# Antibody Fv designs against a PRC-barrel protein

The target was a PRC-barrel domain-containing protein from an unclassified member of Candidatus Hadarchaeia, and the sequence used may be only one domain of it.

Target sequence: MKKISQFMGMRIYTDKAHYVGDVKDLILDDKEGVVSGLAWGYRGGKVLSIPYDSIMAIGDIVLVRSKKVLQ

Starting Fv: VH: EVQLVQSGAEVKKPGESLKISCKGSGYTSTDAIISWVRQMPGKGLEWMGFIWIYYGVTNYAPSFQGQVTISADKSISTAYLQWSSLKASDTAMYYCARRVIDGEETYLDSWGQGTLVTVSS VL: DIQMTQSPSSLSASVGDRVTITCRASQSISNFLAWYQQKPGKAPKLLIYAASSLQSGVPSRFSGSGSGTDFTLTISSLQPEDFATYYCQQLYDYPWTFGQGTKVEIK

Here is the predicted structure of the unmutated complex.
């Protein structure tokens, strides 16, 4: 079980060893009451994020599937 | 000259614990993503999961989740495969293999020599 | 899970023969397919990656082709040292899965 604050600043890497970014915020699906993603950046008013279901492991880093990220 | 050297063969009884090792050389630990592969006697290859040694993050094939523990000691570039309570069905050859990433491509280019684990009464 | 089905399960051939082994994926895996050779009592050895790229140090009589769901490993002129079991592996999605293997015996 992790507190939201423990995610902040965690580095995100893909399973192809590519650095994505650092966690800056959590994205909540307020209709379903679940975390739907992790925000790592912003560009032109657009949130850059990874889907929560792309996460393979959480430890010293957040490890994500490369096929489900990079939008 | 990438090398993966595994610990020696093991003969165990059901219910005993075991931890086998895979020590890597010829590359940096920050690049080391190591898979474990099982081969039961007379059978094919089964991918069990991987560990990124430097960060200690793992991913397991569903059939092995909760059945084994994959871990590492990054200070010695070593990955481990561990059972808390062995079963006779765990009798197999166990290989470690290094993942190589080339752009979007990935494959297992270097394999350890294997560790034979025999579990019998 | 993506299933990989190899054909044939075993074959016997003479030195100099052209040998073809096929591998079929249960869904498209693009070109994320590797071929391995395993001799008795030895670790698998990578032959082909990305469906068709020859690994360094592997004899040019080995070749791979295919994309999507159907893949082929070809040995253009079988040599005595090619007695082994051959495995395909998809690396498109987790869990990574192997074919059941094809045993090649030299007559």
């Amino acid at each position: 079980m992790k507190k939201i604050s423990q995610f902040m600043g965690m580095r995100i890497y893909t399973d192809k060893a590519h650095y994505v970014g650092d966690v800056k915020d959590l994205i909540l699906d307020d209709k379903e009451g679940v975390v739907s993603g992790l925000a790592w950046g912003y560009r032109g008013g657009k949130v850059l994020s990874i889907p929560y279901d792309s996460i393979m492991a959480i430890g010293d880093i957040v490890l994500v599937r490369s096929k489900k990220v990079l939008q | 000259e990438v090398q993966l050297v595994q610990s020696g063969a093991e003969v165990k009884k059901p219910g005993e614990s075991l931890k086998i090792s895979c020590k890597g050389s010829g590359y940096t630990s920050t690049d080391a993503i190591i898979s474990w592969v099982r081969q039961m006697p007379g059978k094919g290859l089964e991918w069990m999961g991987f560990i990124w040694i430097y960060y200690g993050v793992t991913n397991y094939a569903p059939s092995f989740q909760g059945q084994v523990t994959i871990s590492a000691d990054k200070s010695i570039s070593t990955a481990y495969l561990q059972w808390s309570s062995l079963k006779a069905s765990d009798t197999a050859m166990y290989y470690c293999a290094r993942r190589v990433i080339d752009g979007e491509e990935t494959y297992l280019d270097s394999w350890g020599q294997g560790t034979l684990v025999t579990v019998s009464s | 899970d993506i299933q990989m089905t190899q054909s044939p399960s075993s074959l016997s051939a003479s030195v100099g023969d052209r040998v073809t082994i096929t591998c079929r994926a249960s869904q498209s895996i693009s070109n994320f397919l590797a071929w391995y050779q395993q001799k008795p009592g030895k670790a698998p050895k990578l032959l082909i990656y990305a469906a068709s790229s020859l690994q360094s140090g592997v004899p040019s009589r080995f070749s791979g082709s295919g994309s999507g769901t159907d893949f082929t490993l070809t040995i253009s002129s079988l040599q005595p040292e090619d007695f082994a079991t051959y495995y395909c592996q998809q690396l498109y999605d987790y869990p990574w899965t192997f074919g059941q293997g094809t045993k090649v015996e030299i007559k």

The site combined strand residues (R11, Y13, T14, M56, A57, L63) with loop residues (D15 to H18, G59 to I61, S66). In the starting design, CDR-H2 lay against the target's largely hydrophobic Y13, M56, I61 and L63, CDR-H3 met D15 and K16, and CDR-L3 reached D15, M56 and K67.

Binder residues are labelled VH or VL and numbered sequentially along each chain, not by an antibody scheme. Each mutant was made from the baseline, the best design up to that point, and compared with it. Every structure and every effect on binding came from computation rather than experiment.

## 1. VH I33M and VH N59V

VH I33 in CDR-H1 only grazed the target's D15, while VH N59 in CDR-H2 rested against its M56. Here the two replacements raised predicted binding, and the mutant became the baseline.

VH M33 reached the target's A17, and VH V59 stayed on M56. Nearby, VH V57 lost the target's A57, and VH R99 came close to the positively charged K16. A longer reach at 33 and a nonpolar partner for methionine at 59 were both plausible benefits, but neither was tested alone.

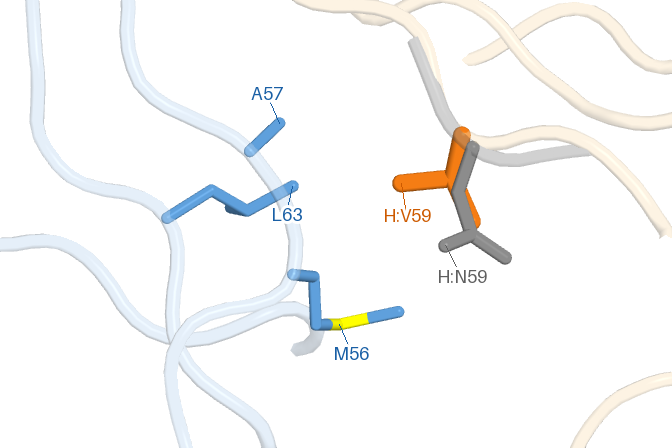
VH N59V beside target M56, A57 and L63, with the old side chain gray, the new one orange and target residues blue. The close-ups each come from a single predicted structure, whose polar contacts are dashed; the text goes by what most predictions agree on, which may be fewer bonds.

## 2. VH I101V

VH I101 in CDR-H3 packed against the target's K16. Binding was evaluated for valine at this position, which neither helped nor hurt in the prediction, so the baseline stood.

Valine still touched K16, and VH T106 gained a hydrogen bond to that lysine. Isoleucine's extra carbon appeared dispensable.

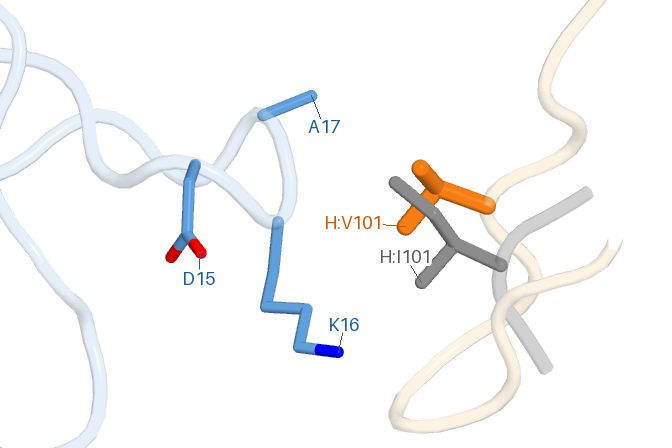
VH I101V with target D15, K16 and A17.

## 3. VH I101P

The same isoleucine on the target's K16 was replaced by proline, which restricts the backbone. Bearing this replacement, the binder was predicted to bind with roughly unchanged strength, and isoleucine stayed.

Proline made no lasting contact with the target, while VH T106 again bonded to K16. Either the packing at 101 was worth little or the threonine's bond made up for it.

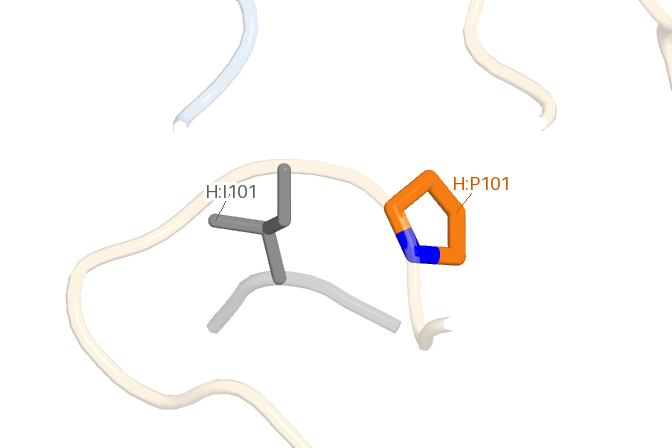
VH I101P, with the old binder laid onto the new pose and no target residue near enough to draw.

## 4. VH M33A and VL P95V

VH M33 lay against the target's A17, whereas VL P95 in CDR-L3 had no steady target contact. Swapped into the baseline, these replacements severely impaired predicted binding and were dropped.

Neither new residue held a contact. VH W52 also lost the target's I61, VH E104 lost its backbone hydrogen bond to K16, and VH R99 no longer sat near that lysine. Alanine may have left a gap over A17, or removing the proline may have reshaped CDR-L3; the pairing left the cause open.

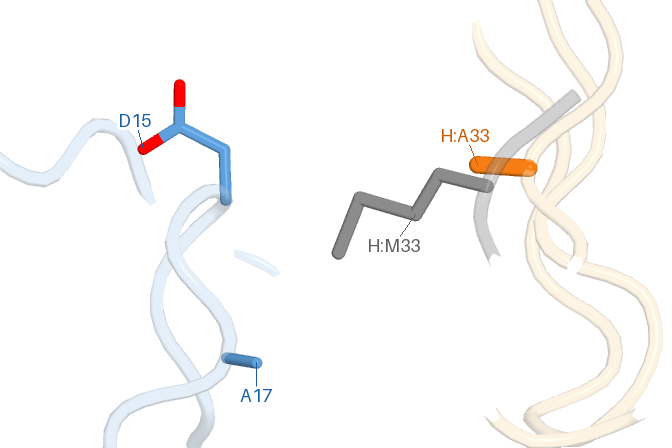
VH M33A with target D15 and A17.

## 5. VL Y92H

VL Y92 in CDR-L3 packed against the target's K67 and formed a backbone hydrogen bond with it. Here histidine kept computed binding about steady, and the baseline was retained.

The backbone bond survived, and a further hydrogen bond to K67 took the place of the packing. The two ways of meeting this lysine seemed about equivalent.

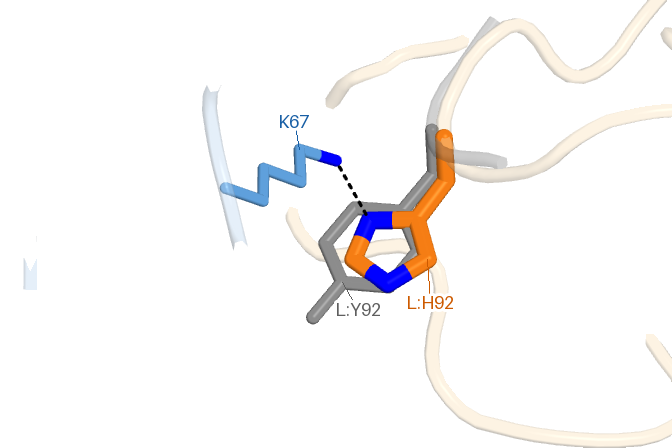
VL Y92H with target K67.

## 6. VH D31Y

VH D31 in CDR-H1 had no consistent contact with the target. Binding was evaluated for a tyrosine there, which hurt it in the model, so aspartate stayed.

The ring merely brushed the target's A17. It added bulk and removed a charge without finding a real partner, although the contacts did not explain the loss.

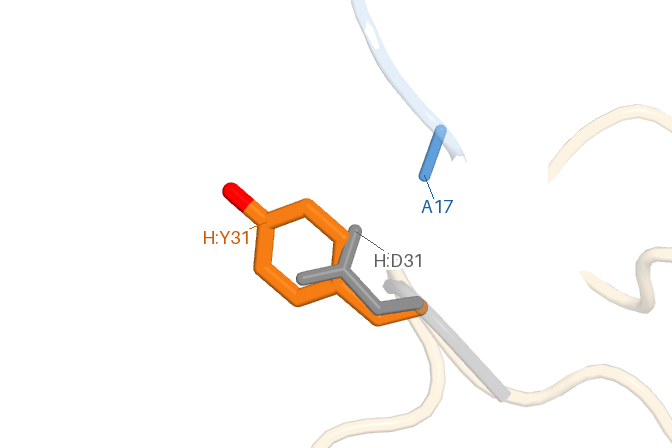
VH D31Y with target A17.

## 7. VH Y55L and VH I101F

VH Y55 in CDR-H2 hydrogen-bonded to the target's Y13 and packed against Y13 and I61, while VH I101 touched K16. Bearing both replacements, the binder was predicted to bind far less strongly, and the mutant was discarded.

The model could not place the binder reliably, so no new contacts could be assigned. Leucine's side chain cannot hydrogen-bond to Y13, and phenylalanine may have crowded the K16 loop. Either or both could have been responsible.

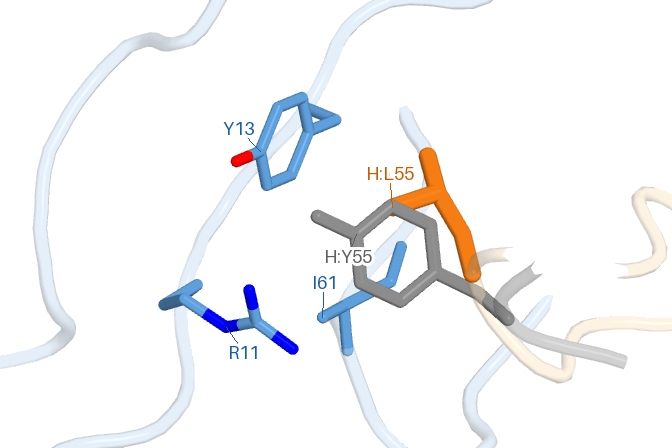
VH Y55L with target R11, Y13 and I61.

## 8. VH Y55R and VH I101V

This mutant changed the same two residues, the tyrosine on the target's Y13 and I61 and the isoleucine on K16. Swapped into the baseline, arginine and valine did not appreciably alter predicted binding and were not carried forward.

VH R55 preserved the hydrogen bond to Y13 and the packing on Y13 and I61, despite approaching the like-charged R11. VH V101 touched K16, and VH W52 lost I61. Since VH I101V alone had been neutral, arginine probably stood in adequately for tyrosine, offering a long stem for packing and a polar tip.

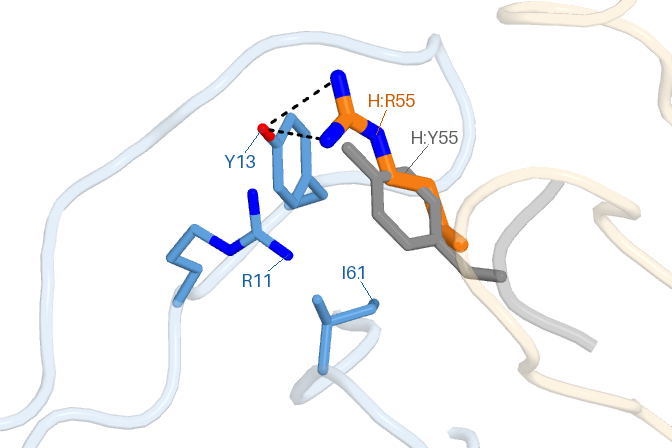
VH Y55R with target R11, Y13 and I61.

## 9. VH E104Y

VH E104 in CDR-H3 made a backbone hydrogen bond to the target's K16. Here tyrosine lowered predicted binding, and glutamate was kept.

The backbone bond remained, so the direct contacts did not account for the decline. A negative charge may have been useful near the target's K16 and K67, even without a salt bridge.

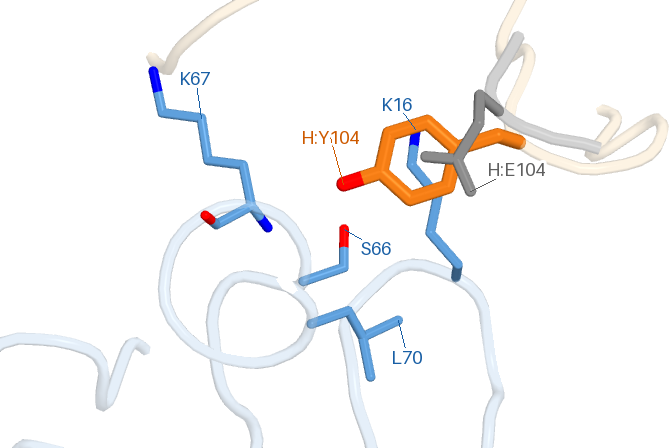
VH E104Y with target K16, S66, K67 and L70.

## 10. VH I101W

The isoleucine against the target's K16 was exchanged for the largest side chain. Binding was evaluated for this tryptophan mutant and came out weaker in the prediction, leaving the baseline in place.

Tryptophan covered both K16 and A17, and VH R99 no longer lay close to K16. Those changes looked favorable, so the contacts offered no explanation. Given that valine and proline were tolerated, the ring may have been too bulky to fit comfortably.

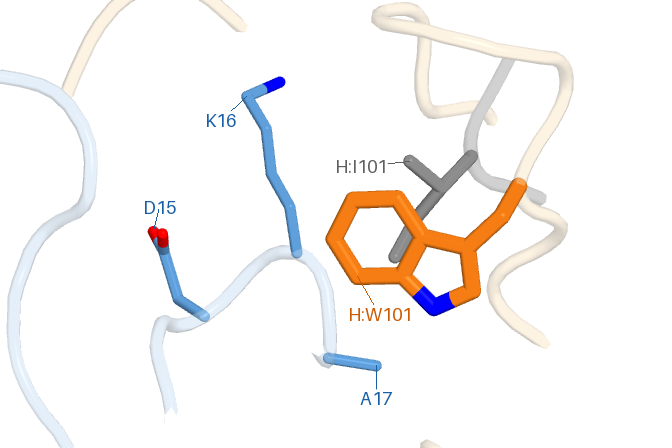
VH I101W with target D15, K16 and A17.

## 11. VH E104G and VL Y92K

VH E104 and VL Y92 made backbone hydrogen bonds to the target's K16 and K67 respectively, and the tyrosine also packed on K67. Bearing the two replacements, the binder was expected to bind less strongly, and neither was adopted.

VH G104 kept its backbone bond, and VH T106 gained a bond to K16. VL K92 lost the tyrosine's contacts and put a positive charge beside K67. Repulsion there, the missing acid at 104 or a looser CDR-H3 could each have contributed.

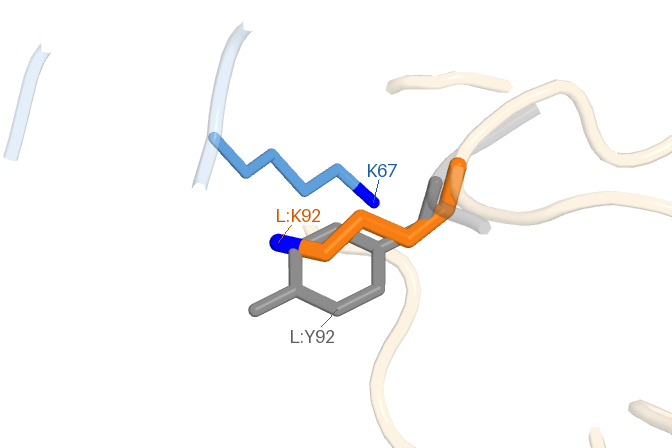
VL Y92K with target K67.

## 12. VH I101N

Asparagine put a polar side chain of similar size where isoleucine met the target's K16. Swapped into the baseline, it left modelled binding essentially unaltered, and isoleucine remained.

Asparagine still packed on K16, and the VH T106 bond to that lysine reappeared. Size apparently mattered more than hydrophobicity at 101.

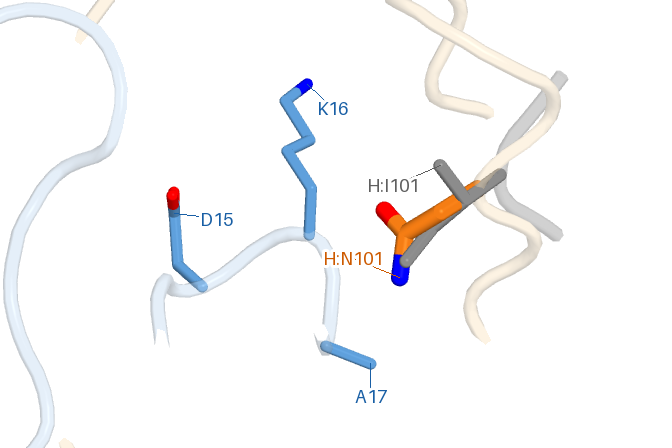
VH I101N with target D15, K16 and A17.

## 13. VH Y55D and VH R99S

VH Y55 engaged the target's Y13 and I61. VH R99 in CDR-H3 formed a salt bridge with the target's D15 and hydrogen-bonded to its backbone, while sitting close to K16. Here the two replacements sharply lowered predicted binding and were rejected.

No dependable model of the complex emerged. Aspartate was probably too short and polar to cover Y13 and I61, and serine gave up the arginine's reach and charge, but the effects could not be separated.

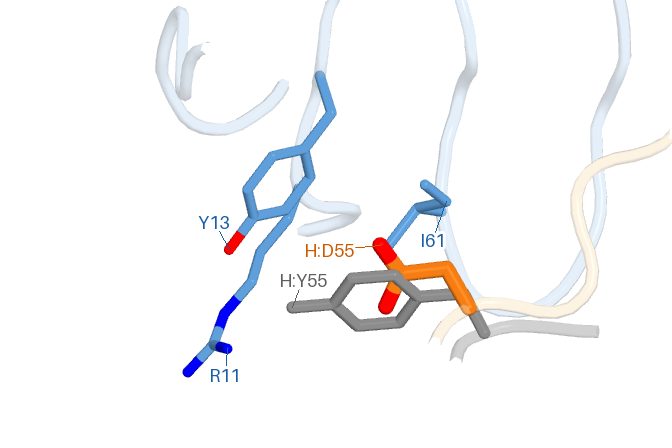
VH Y55D, with the variant laid onto the earlier design's pose beside target R11, Y13 and I61.

## 14. VH R99H

The arginine that bonded to the target's D15 and lay near K16 was now changed alone. Binding was evaluated for the histidine replacement, which helped in the prediction, and this mutant became the baseline.

Histidine had no steady target contact. VH D31 now packed on the target's A17 and VH T106 bonded to K16, while VH E104 lost its backbone bond to K16. Removing a long, positive side chain from beside the lysine may have let the loops settle better, outweighing the lost salt bridge. The threonine's bond was unlikely to be the whole reason, having also appeared in mutants that did not improve.

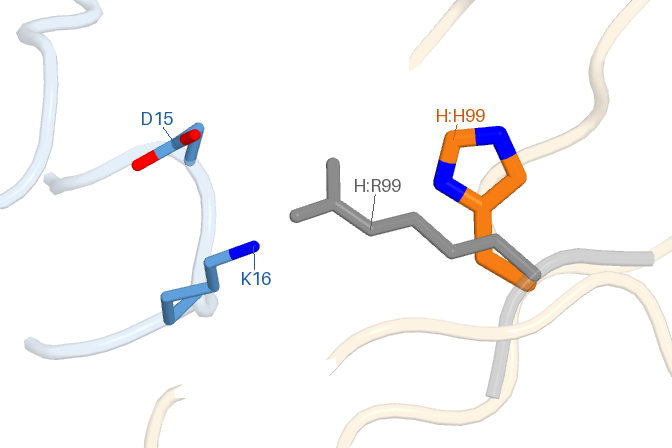
VH R99H with target D15 and K16.

## 15. VL Y94Q

VL Y94 in CDR-L3 hydrogen-bonded to the target's D15 and packed against D15 and M56. Bearing glutamine instead, the binder was predicted to bind less strongly, so tyrosine stayed.

Glutamine kept the D15 bond and the M56 contact and added a backbone bond to the target's R65, but no longer packed on D15. VH F50 shifted from M56 to D15, VH Y55 lost its bond to Y13 while touching D60, VH V57 regained A57, and VH D31 left A17. Such widespread changes suggested that the ring had helped to position the whole interface.

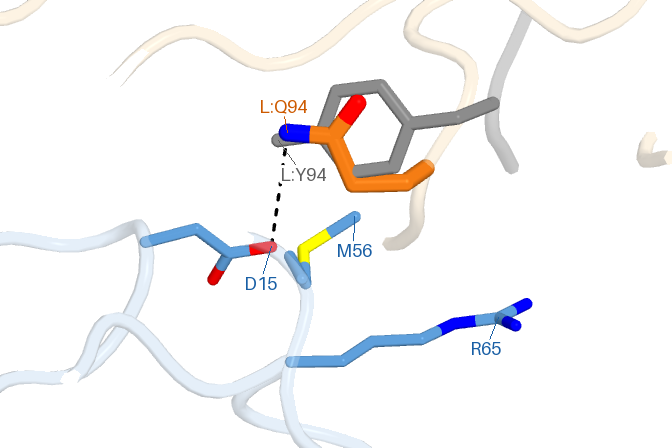
VL Y94Q with target D15, M56 and R65.

## 16. VH V57I

VH V57 in CDR-H2 rested on the target's I61 and L63. Swapped into the baseline, isoleucine made little difference to predicted binding, and valine was retained.

It kept both contacts and also reached the target's G59. There seemed to be room for the extra carbon, but little to gain from filling it.

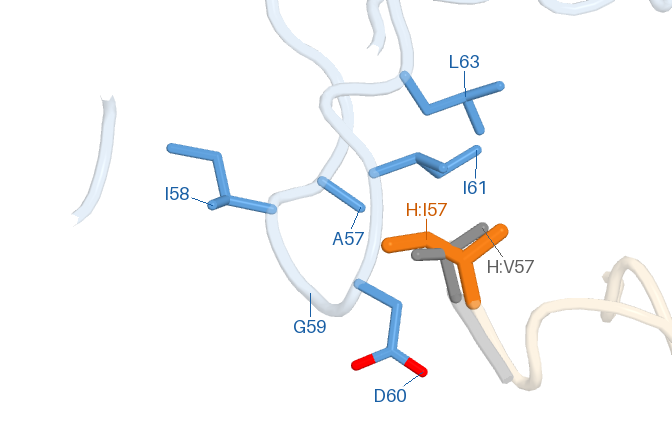
VH V57I with target A57, G59, I61 and L63.

## The resulting design

The best design was mutant 14, carrying VH I33M, N59V and R99H with VL unchanged. Its predicted binding was far better than that of the starting Fv, and its interface was modelled with confidence.

Final Fv: VH: EVQLVQSGAEVKKPGESLKISCKGSGYTSTDAMISWVRQMPGKGLEWMGFIWIYYGVTVYAPSFQGQVTISADKSISTAYLQWSSLKASDTAMYYCARHVIDGEETYLDSWGQGTLVTVSS VL: DIQMTQSPSSLSASVGDRVTITCRASQSISNFLAWYQQKPGKAPKLLIYAASSLQSGVPSRFSGSGSGTDFTLTISSLQPEDFATYYCQQLYDYPWTFGQGTKVEIK

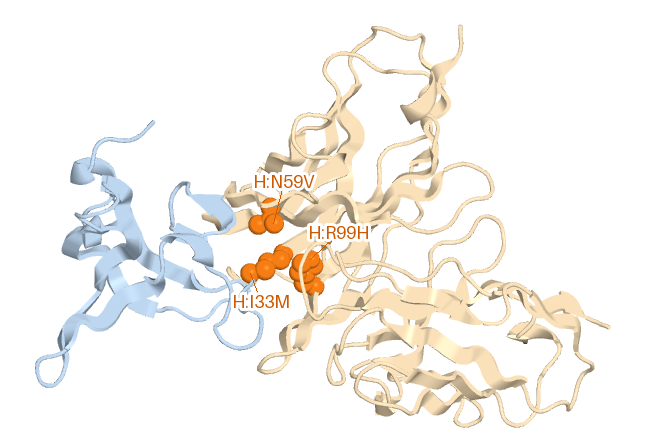
The whole final complex, with the target pale blue, the binder pale orange and side chains that differ from the start as orange spheres.

## What the target wanted from a binder

The predictions favored aromatic and aliphatic cover for the target's Y13, M56, I61 and L63. VH F50 and W52, which were never varied, supplied it along with valine at VH 59 and valine or isoleucine at VH 57. VH 55 appeared to need a side chain able both to pack and to hydrogen-bond with Y13, as tyrosine and arginine did. Leucine and aspartate there fared badly, though only in double mutants.

Around the target's D15 to A17 loop, the predictions favored tyrosine at VL 94, histidine over arginine at VH 99 and, less certainly, methionine at VH 33. VH T106 bonded to K16, and VH 101 accepted small or medium side chains, polar or not. Aspartate at VH 31 and glutamate at VH 104, which ended up contacting the target's A17 and S66 respectively, each outperformed tyrosine.

The changes to avoid, by these predictions, were new bulky rings at VH 31, 101 and 104 and, probably, positive charges next to the target's K16 or K67. Additional contacts alone did not reliably improve predicted binding.